User: The target is a fungal-type protein kinase domain-containing protein from leotiomyceta, possibly just one domain, and the binder is a nanobody.

Target: MEFMAIEVLLNVDHTYRHDLESFFYVLLWQCSRRGWVSYTGNYEEIANAKRGNVDANGFERILAKEFPPEFNCVKSLCNKLRSILFPIRDDAIFTGTPKDPEIVYGPIIKAFDMAIDGISAD

Starting nanobody: EVQLVESGGGVVQPGGSLRLSCAASGSISRINAMAWYRQAPGKQRELVALITRRGTPISADSVKGRFTISRVNAKDTVYLQMNSLRPEDTALYYCYMFQLSGGRLLDYWGQGTLVTVSS

Predicted structure:
């Protein structure tokens, strides 16, 4: 449940985007302090907590409070991934699956390539 | 435009009871969860209780055993029964509803109803 996509928790059929969202949660778990990502309760309670954490303001608090200083170099990557996976449509976070996978995969691959290049140059 | 309207707040002595209610002013098809939050002066807003679409109630540890969330007959109406009230329960109480619609995460907040617990 810690890594389940919000829509999967809300009983939407599984898609490729839900897998990408799950990988995003795994990445956050690996970069963050232990214990903050411990979800308990039913699926709707967990989905609501995750919605709060992927909101731009909520996510900024996570990056500031839960990422140790040695992971500062990946904060920009994580925030970019959040914006790709959770874009705003009609003033709400969109968690749906685009018909064209390139809309999601392309920008994600590019974000990782840029982050890798930045680490190598340093 | 959907608005949430709370009622039932007021002034009550310690040990007393209040029942908060909240209704949507418009049509919200299929709410995934309904909740009550509270915010005391100088503190962060916190979850008090949540009820799922299926009717499963959940309460925060600080109010467990004293506060009960419920909903009535599959309507977009939610209640918070508050018993054994304490001065630290003094806060502005907000109704909250959460849904997934058309791939969008929609949340709705009420304006709040004030609960004051004082002797």
């Amino acid at each position: 449940m810690e890594f389940m996509a919000i829509e999967v928790l809300l009983n939407v059929d599984h898609t490729y985007r839900h897998d990408l969202e799950s990988f995003f949660y795994v990445l956050l778990w690996q970069c963050s302090r232990r214990g903050w990502v411990s979800y308990t309760g039913n699926y709707e309670e967990i989905a609501n907590a995750k919605r709060g954490n992927v909101d731009a303001n909520g996510f900024e608090r996570i990056l500031a409070k839960e990422f140790p200083p040695e992971f500062n170099c990946v904060k920009s990557l994580c925030n970019k991934l959040r914006s790709i996976l959770f874009p705003i449509r009609d003033d709400a976070i969109f968690t749906g699956t685009p018909k064209d996978p390139e809309i999601v995969y392309g920008p994600i691959i590019k974000a990782f390539d840029m982050a890798i290049d930045g680490i190598s140059a340093d | 435009e959907v608005q949430l309207v709370e009622s039932g707040g007021g002034v009550v002595q310690p040990g007393g009871s209040l029942r908060l209610s909240c209704a949507a002013s418009g049509s919200i098809s299929r709410i995934n969860a309904m909740a009550w939050y509270r915010q005391a002066p100088g503190k962060q807003r916190e979850l008090v209780a949540l009820i799922t679409r299926r009717g499963t109630p959940i309460s925060a540890d600080s109010v467990k055993g004293r506060f009960t969330i419920s909903r009535v007959n599959a309507k977009d109406t939610v209640y918070l029964q508050m018993n054994s009230l304490r001065p630290e329960d003094t806060a502005l109480y907000y109704c909250y509803m959460f849904q997934l619609s058309g791939g969008r995460l929609l949340d709705y907040w009420g304006q709040g109803t004030l609960v004051t617990v004082s002797s």

How does it sit?

Expert: All structures and binding outcomes here are predicted, not measured. Numbering is sequential along each chain, not an antibody scheme.

The nanobody's CDR3 makes most contacts. Its Phe98 lies against the target's helical Leu10, Ala47, Asn48 and Arg51, while its Leu105 nestles among Ile6, Arg51, Ile93 and Thr95. The backbones of its Gly103 and Leu105 hydrogen-bond to the target loop around Ile93 to Gly96. CDR1, CDR2 and framework Tyr37 add helix contacts.

User: What happens with valine in place of the nanobody's Thr52, leucine in place of Tyr96 and asparagine in place of Gly103?

Expert: This round is expected to reduce affinity, so the start remains the baseline. Thr52 normally meets target Glu44, Tyr96 hydrogen-bonds to target Asn48, and Gly103 binds the loop. The variant has no reliable pose, leaving its contacts unknown.

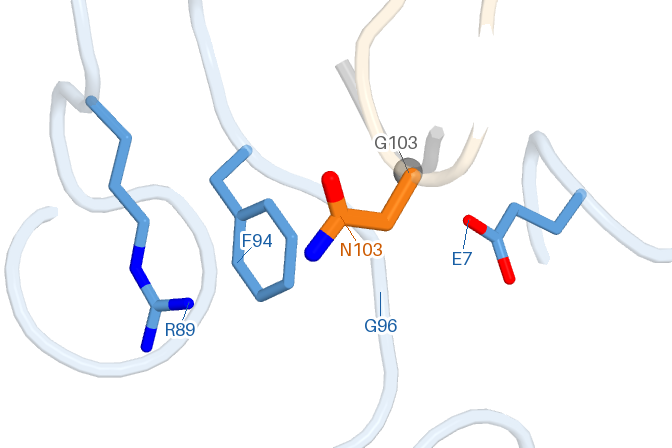
Asparagine in place of Gly103, overlaid on the baseline pose near target Phe94 and Gly96, with old side chains gray, new ones orange and target residues blue. The close-ups each come from a single predicted structure, whose polar contacts are dashed; only those that persist from model to model count as bonds in the text.

User: And arginine in place of Ile58, with lysine in place of both Arg104 and Leu105?

Expert: These are expected to hurt, and the pose becomes uncertain. In the baseline, Ile58 meets target Glu45 and Arg104 forms a salt bridge with target Asp90. Lysine keeps the charge at 104, but at 105 it may suit the partly hydrophobic site beside target Arg51 poorly.

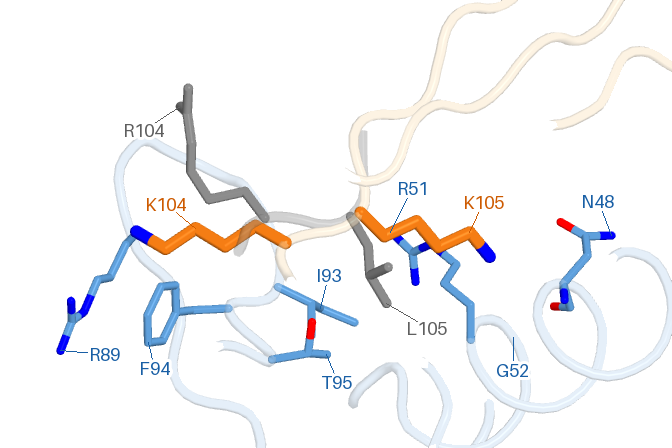
Lysines in place of Arg104 and Leu105, overlaid on the baseline pose near target Arg51 and Ile93.

User: What about leucine in place of Gly103 and glutamine in place of Asp107?

Expert: The pair is expected to reduce affinity, with no dependable placement. Neutral glutamine cannot reproduce Asp107's salt bridge to target Arg51, and leucine may disturb glycine's backbone bonds to target Thr95 and Gly96.

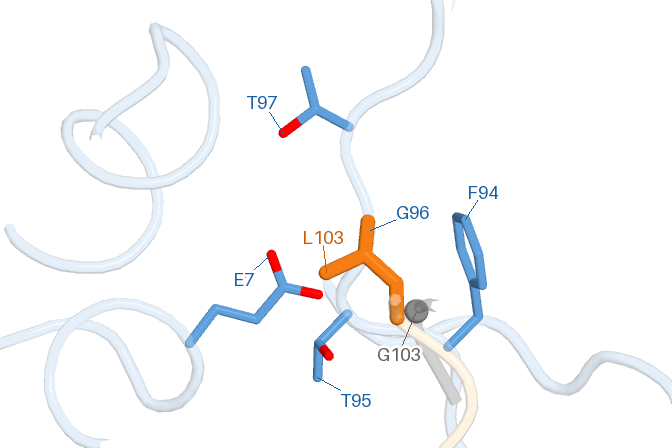
Leucine in place of Gly103, overlaid on the baseline pose near target Thr95 and Gly96.

User: How about threonine in place of Ala33, asparagine in place of Phe98 and alanine in place of Gly103?

Expert: Together they are expected to hurt, and no clear pose emerges. Ala33 only grazes target Glu44, whereas Phe98 spans the helices. Swapping that ring for a small polar group plausibly sacrifices packing, though the mutations cannot be separated.

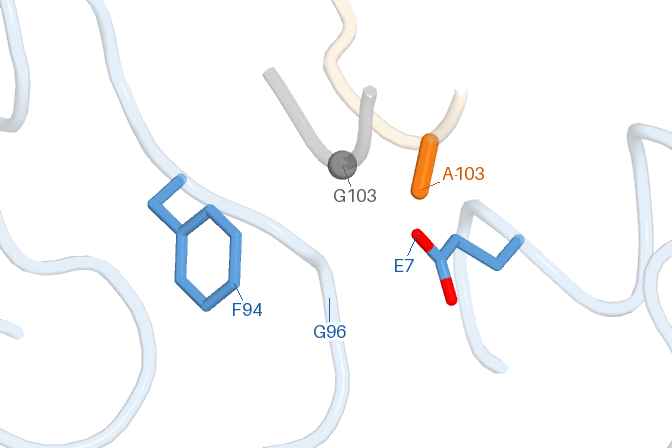
Alanine in place of Gly103, with target Glu7, Phe94 and Gly96.

User: Phenylalanine in place of Tyr96, with arginine in place of Leu105?

Expert: Affinity is expected to fall, and the placement is unreliable. Phenylalanine lacks the hydroxyl that could bond to target Asn48, while arginine would put positive charge where leucine rests against target Arg51.

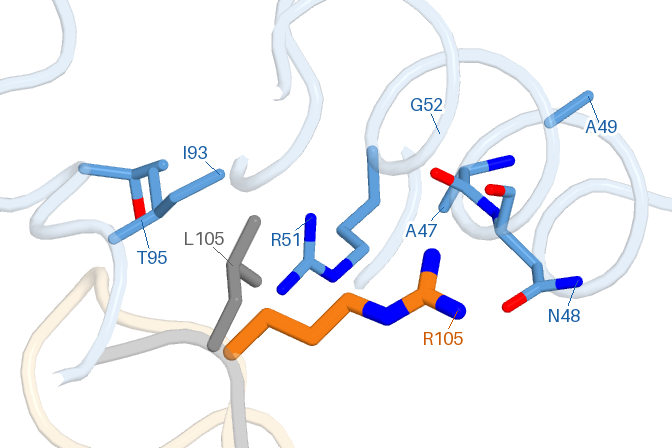
Arginine in place of Leu105, overlaid on the baseline pose near target Arg51 and Ile93.

User: Proline in place of Ala33, threonine in place of Arg54 and glycine in place of Arg104?

Expert: The combination is expected to hurt, with the pose unresolved. Arg54 has no lasting target contact to lose. Glycine removes the side chain reaching target Asp90 and Ala92, and proline might distort CDR1.

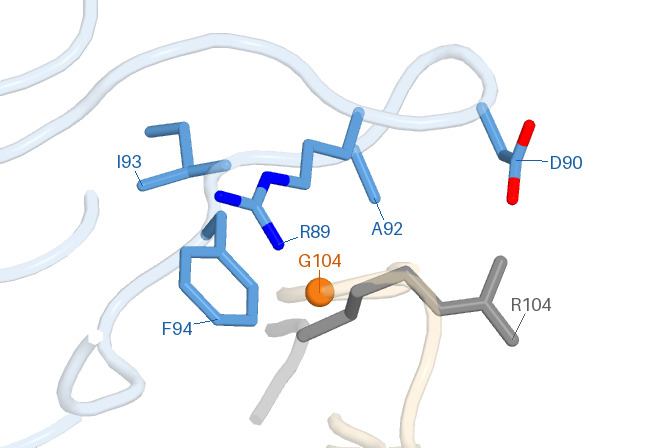
Glycine in place of Arg104, overlaid on the baseline pose near target Asp90 and Ala92.

User: What do asparagine in place of Thr52 and phenylalanine in place of Gly103 do?

Expert: They are expected to reduce affinity. No trustworthy pose shows whether asparagine keeps threonine's contact with target Glu44. At 103, the bonds to the target loop may depend on a backbone shape that glycine adopts most easily.

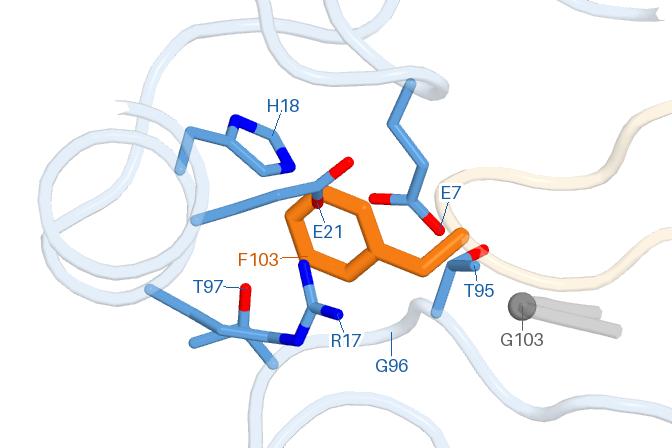
Phenylalanine in place of Gly103, overlaid on the baseline pose near target Thr95 and Gly96.

User: And glutamate in place of Ile58, with arginine in place of Gly103?

Expert: This too is expected to hurt, leaving the pose unsettled and the baseline unchanged. Glutamate could repel target Glu45, which isoleucine touches. Small, bulky and charged replacements for Gly103 all fare worse, though always alongside other mutations.

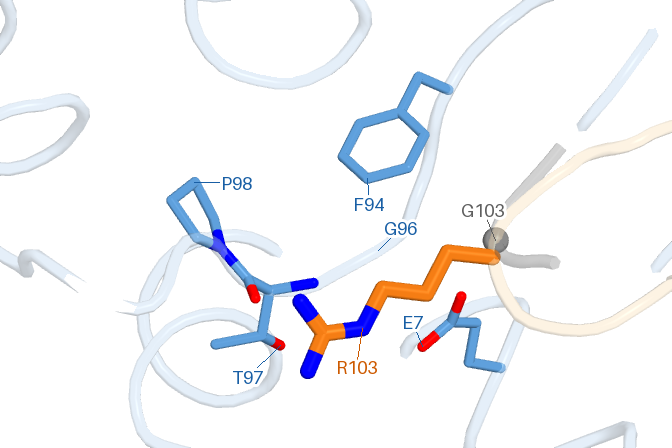
Arginine in place of Gly103, overlaid on the baseline pose near target Glu7 and Gly96.

User: What about valine in place of Thr56 and tyrosine in place of Arg104?

Expert: These are expected to enhance affinity greatly, and both enter the baseline. Tyr104 trades the salt bridge with target Asp90 for a hydrogen bond, and leaves target Ala92 to lie against Arg89 and Phe94. Val56, like threonine, merely brushes target Asn42, while the nanobody's Leu50 gains contact with target Asn48. The ring's packing may contribute, but neither mutation is tested alone.

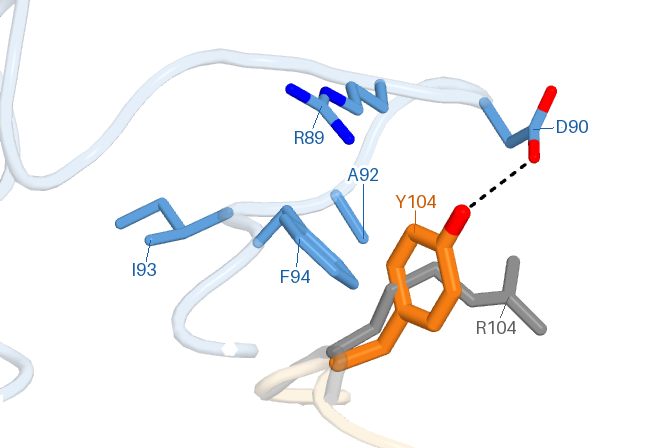
Tyrosine in place of Arg104, with target Arg89, Asp90 and Phe94.

User: Methionine in place of Tyr96, with asparagine in place of Leu100?

Expert: Affinity is expected to stay about level, so neither is kept. Tyr96 only skims target Asn48 and Arg51 in this baseline, and methionine settles against Arg51. Asn100 retains leucine's contact with target Glu7, loses Leu10 and hydrogen-bonds to Thr95. Gains and losses may cancel.

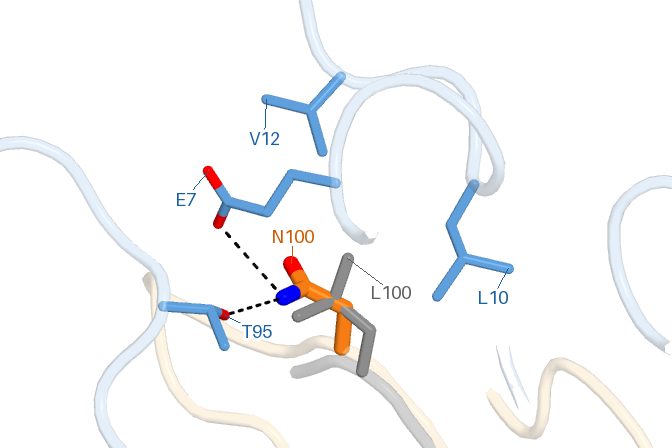
Asparagine in place of Leu100, with target Glu7, Leu10 and Thr95.

User: Phenylalanine in place of Ile58, with arginine in place of Leu105?

Expert: The pair is expected to hurt badly, and gives no reliable pose. A ring may fit less well than isoleucine against target Glu45, and arginine again brings charge to leucine's site by target Ile6, Arg51 and Ile93.

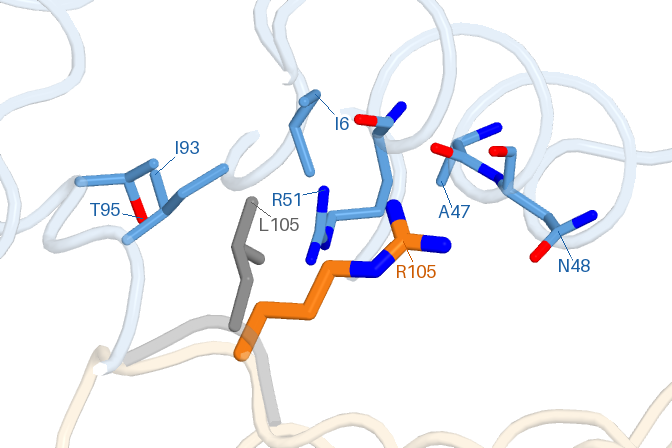
Arginine in place of Leu105, overlaid on the baseline pose near target Ile6, Arg51 and Ile93.

User: How do glutamine in place of Leu50 and leucine in place of Phe98 fare?

Expert: They are expected to reduce affinity sharply, with placement uncertain. Leu50 rests on target Glu45 and Asn48, and Phe98 also covers Asn48. Both mutations may weaken packing there, so hydrophobicity alone may not suffice at 98.

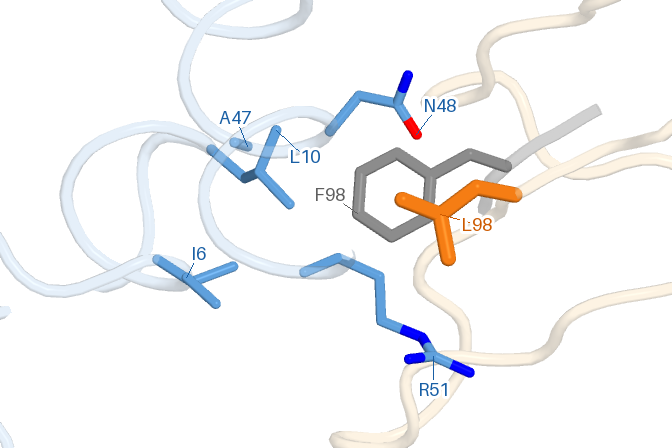
Leucine in place of Phe98, with target Leu10, Ala47, Asn48 and Arg51.

User: Arginine in place of Ile58, with valine in place of Tyr104?

Expert: A large loss of affinity is expected, and the pose is unclear. Arginine might pair with target Glu45, isoleucine's neighbor, but nothing confirms that. Valine is probably too short to match tyrosine's reach to target Arg89 and Phe94, and its side chain cannot hydrogen-bond to Asp90.

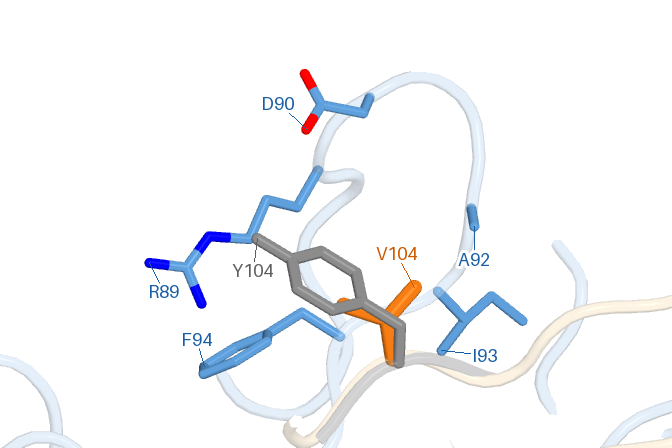
Valine in place of Tyr104, with target Arg89, Asp90 and Phe94.

User: Lysine in place of Thr52, tyrosine in place of Phe98 and phenylalanine in place of Leu105?

Expert: These are expected to hurt severely, with no convincing pose, although lysine could complement target Glu44. Phe98 and Leu105 both touch target Arg51, and enlarging them together may crowd a close fit.

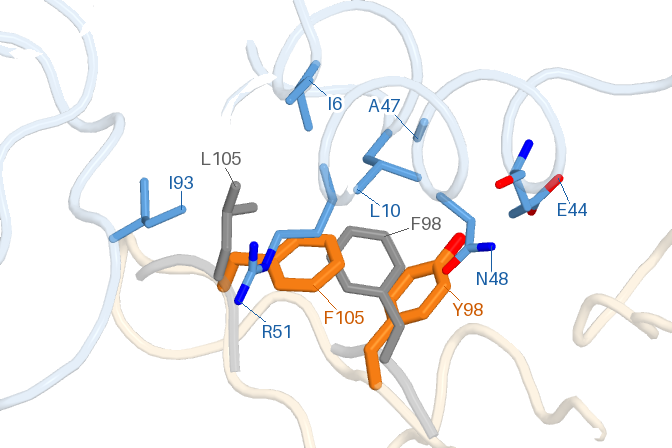
Tyrosine in place of Phe98 and phenylalanine in place of Leu105, overlaid on the baseline pose near target Leu10, Arg51 and Ile93.

User: And leucine in place of Ala33, glutamate in place of Gln99 and arginine in place of Tyr104?

Expert: This round is expected to help greatly and becomes the baseline. Where alanine grazes target Glu44, Leu33 packs against Glu45 and Asn48. Position 99 has no stable target contact either way. Arg104 touches target Ala92, giving up tyrosine's contacts without regaining the salt bridge. The nanobody's Tyr37 and Leu50 lose target Asn48, and its Ile58 loses Glu45. Leucine's added packing may explain the gain, but it is not isolated.

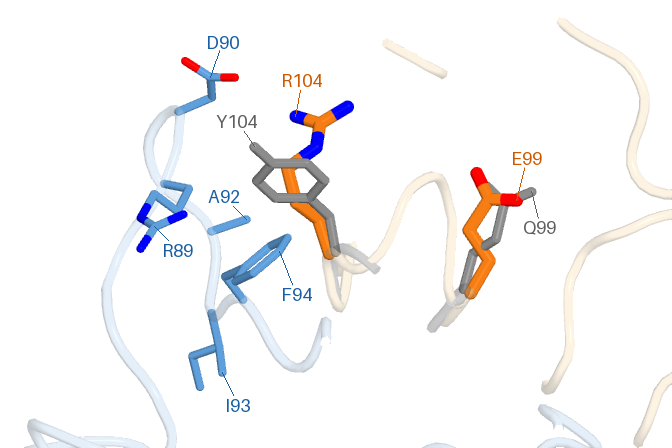
Arginine in place of Tyr104 and glutamate in place of Gln99, with target Asp90, Ala92 and Phe94.

User: Which design is best overall?

Expert: This latest one: EVQLVESGGGVVQPGGSLRLSCAASGSISRINLMAWYRQAPGKQRELVALITRRGVPISADSVKGRFTISRVNAKDTVYLQMNSLRPEDTALYYCYMFELSGGRLLDYWGQGTLVTVSS

It carries Leu33, Val56 and Glu99, with the original Arg104 restored. Its predicted affinity is far above the start's, although the modelled interface is only moderately confident.

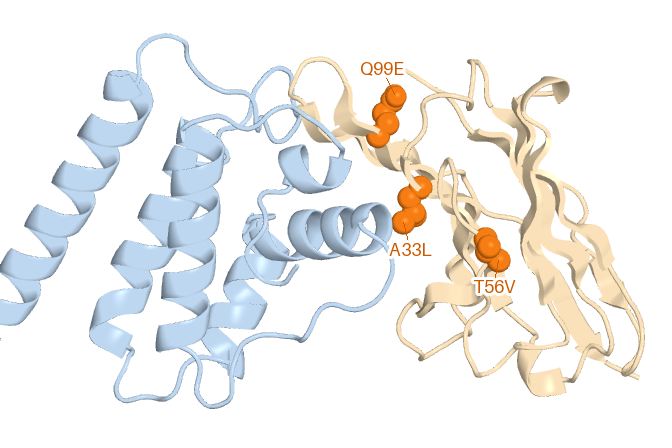
The whole final complex, with the target pale blue, the nanobody pale orange and side chains differing from the start as orange spheres.

User: What does this target want from a binder?

Expert: The predictions favor a CDR3 that bridges the target's helices and loop. That means phenylalanine at 98 over target Leu10 and Asn48, glycine at 103 bonding to target Thr95, leucine at 105 against target Ile6 and Ile93, and aspartate at 107 paired with target Arg51. They also favor leucine at 33 against target Glu45 and Asn48, in company with Val56 and Glu99.

Position 104 accepts a long arginine or tyrosine, and positions 96 and 100 show some latitude. The predictions argue against replacing Gly103 or Phe98, adding positive charge or bulk at 105, and shortening 104. Because every round combines mutations, these single-position preferences remain inferences.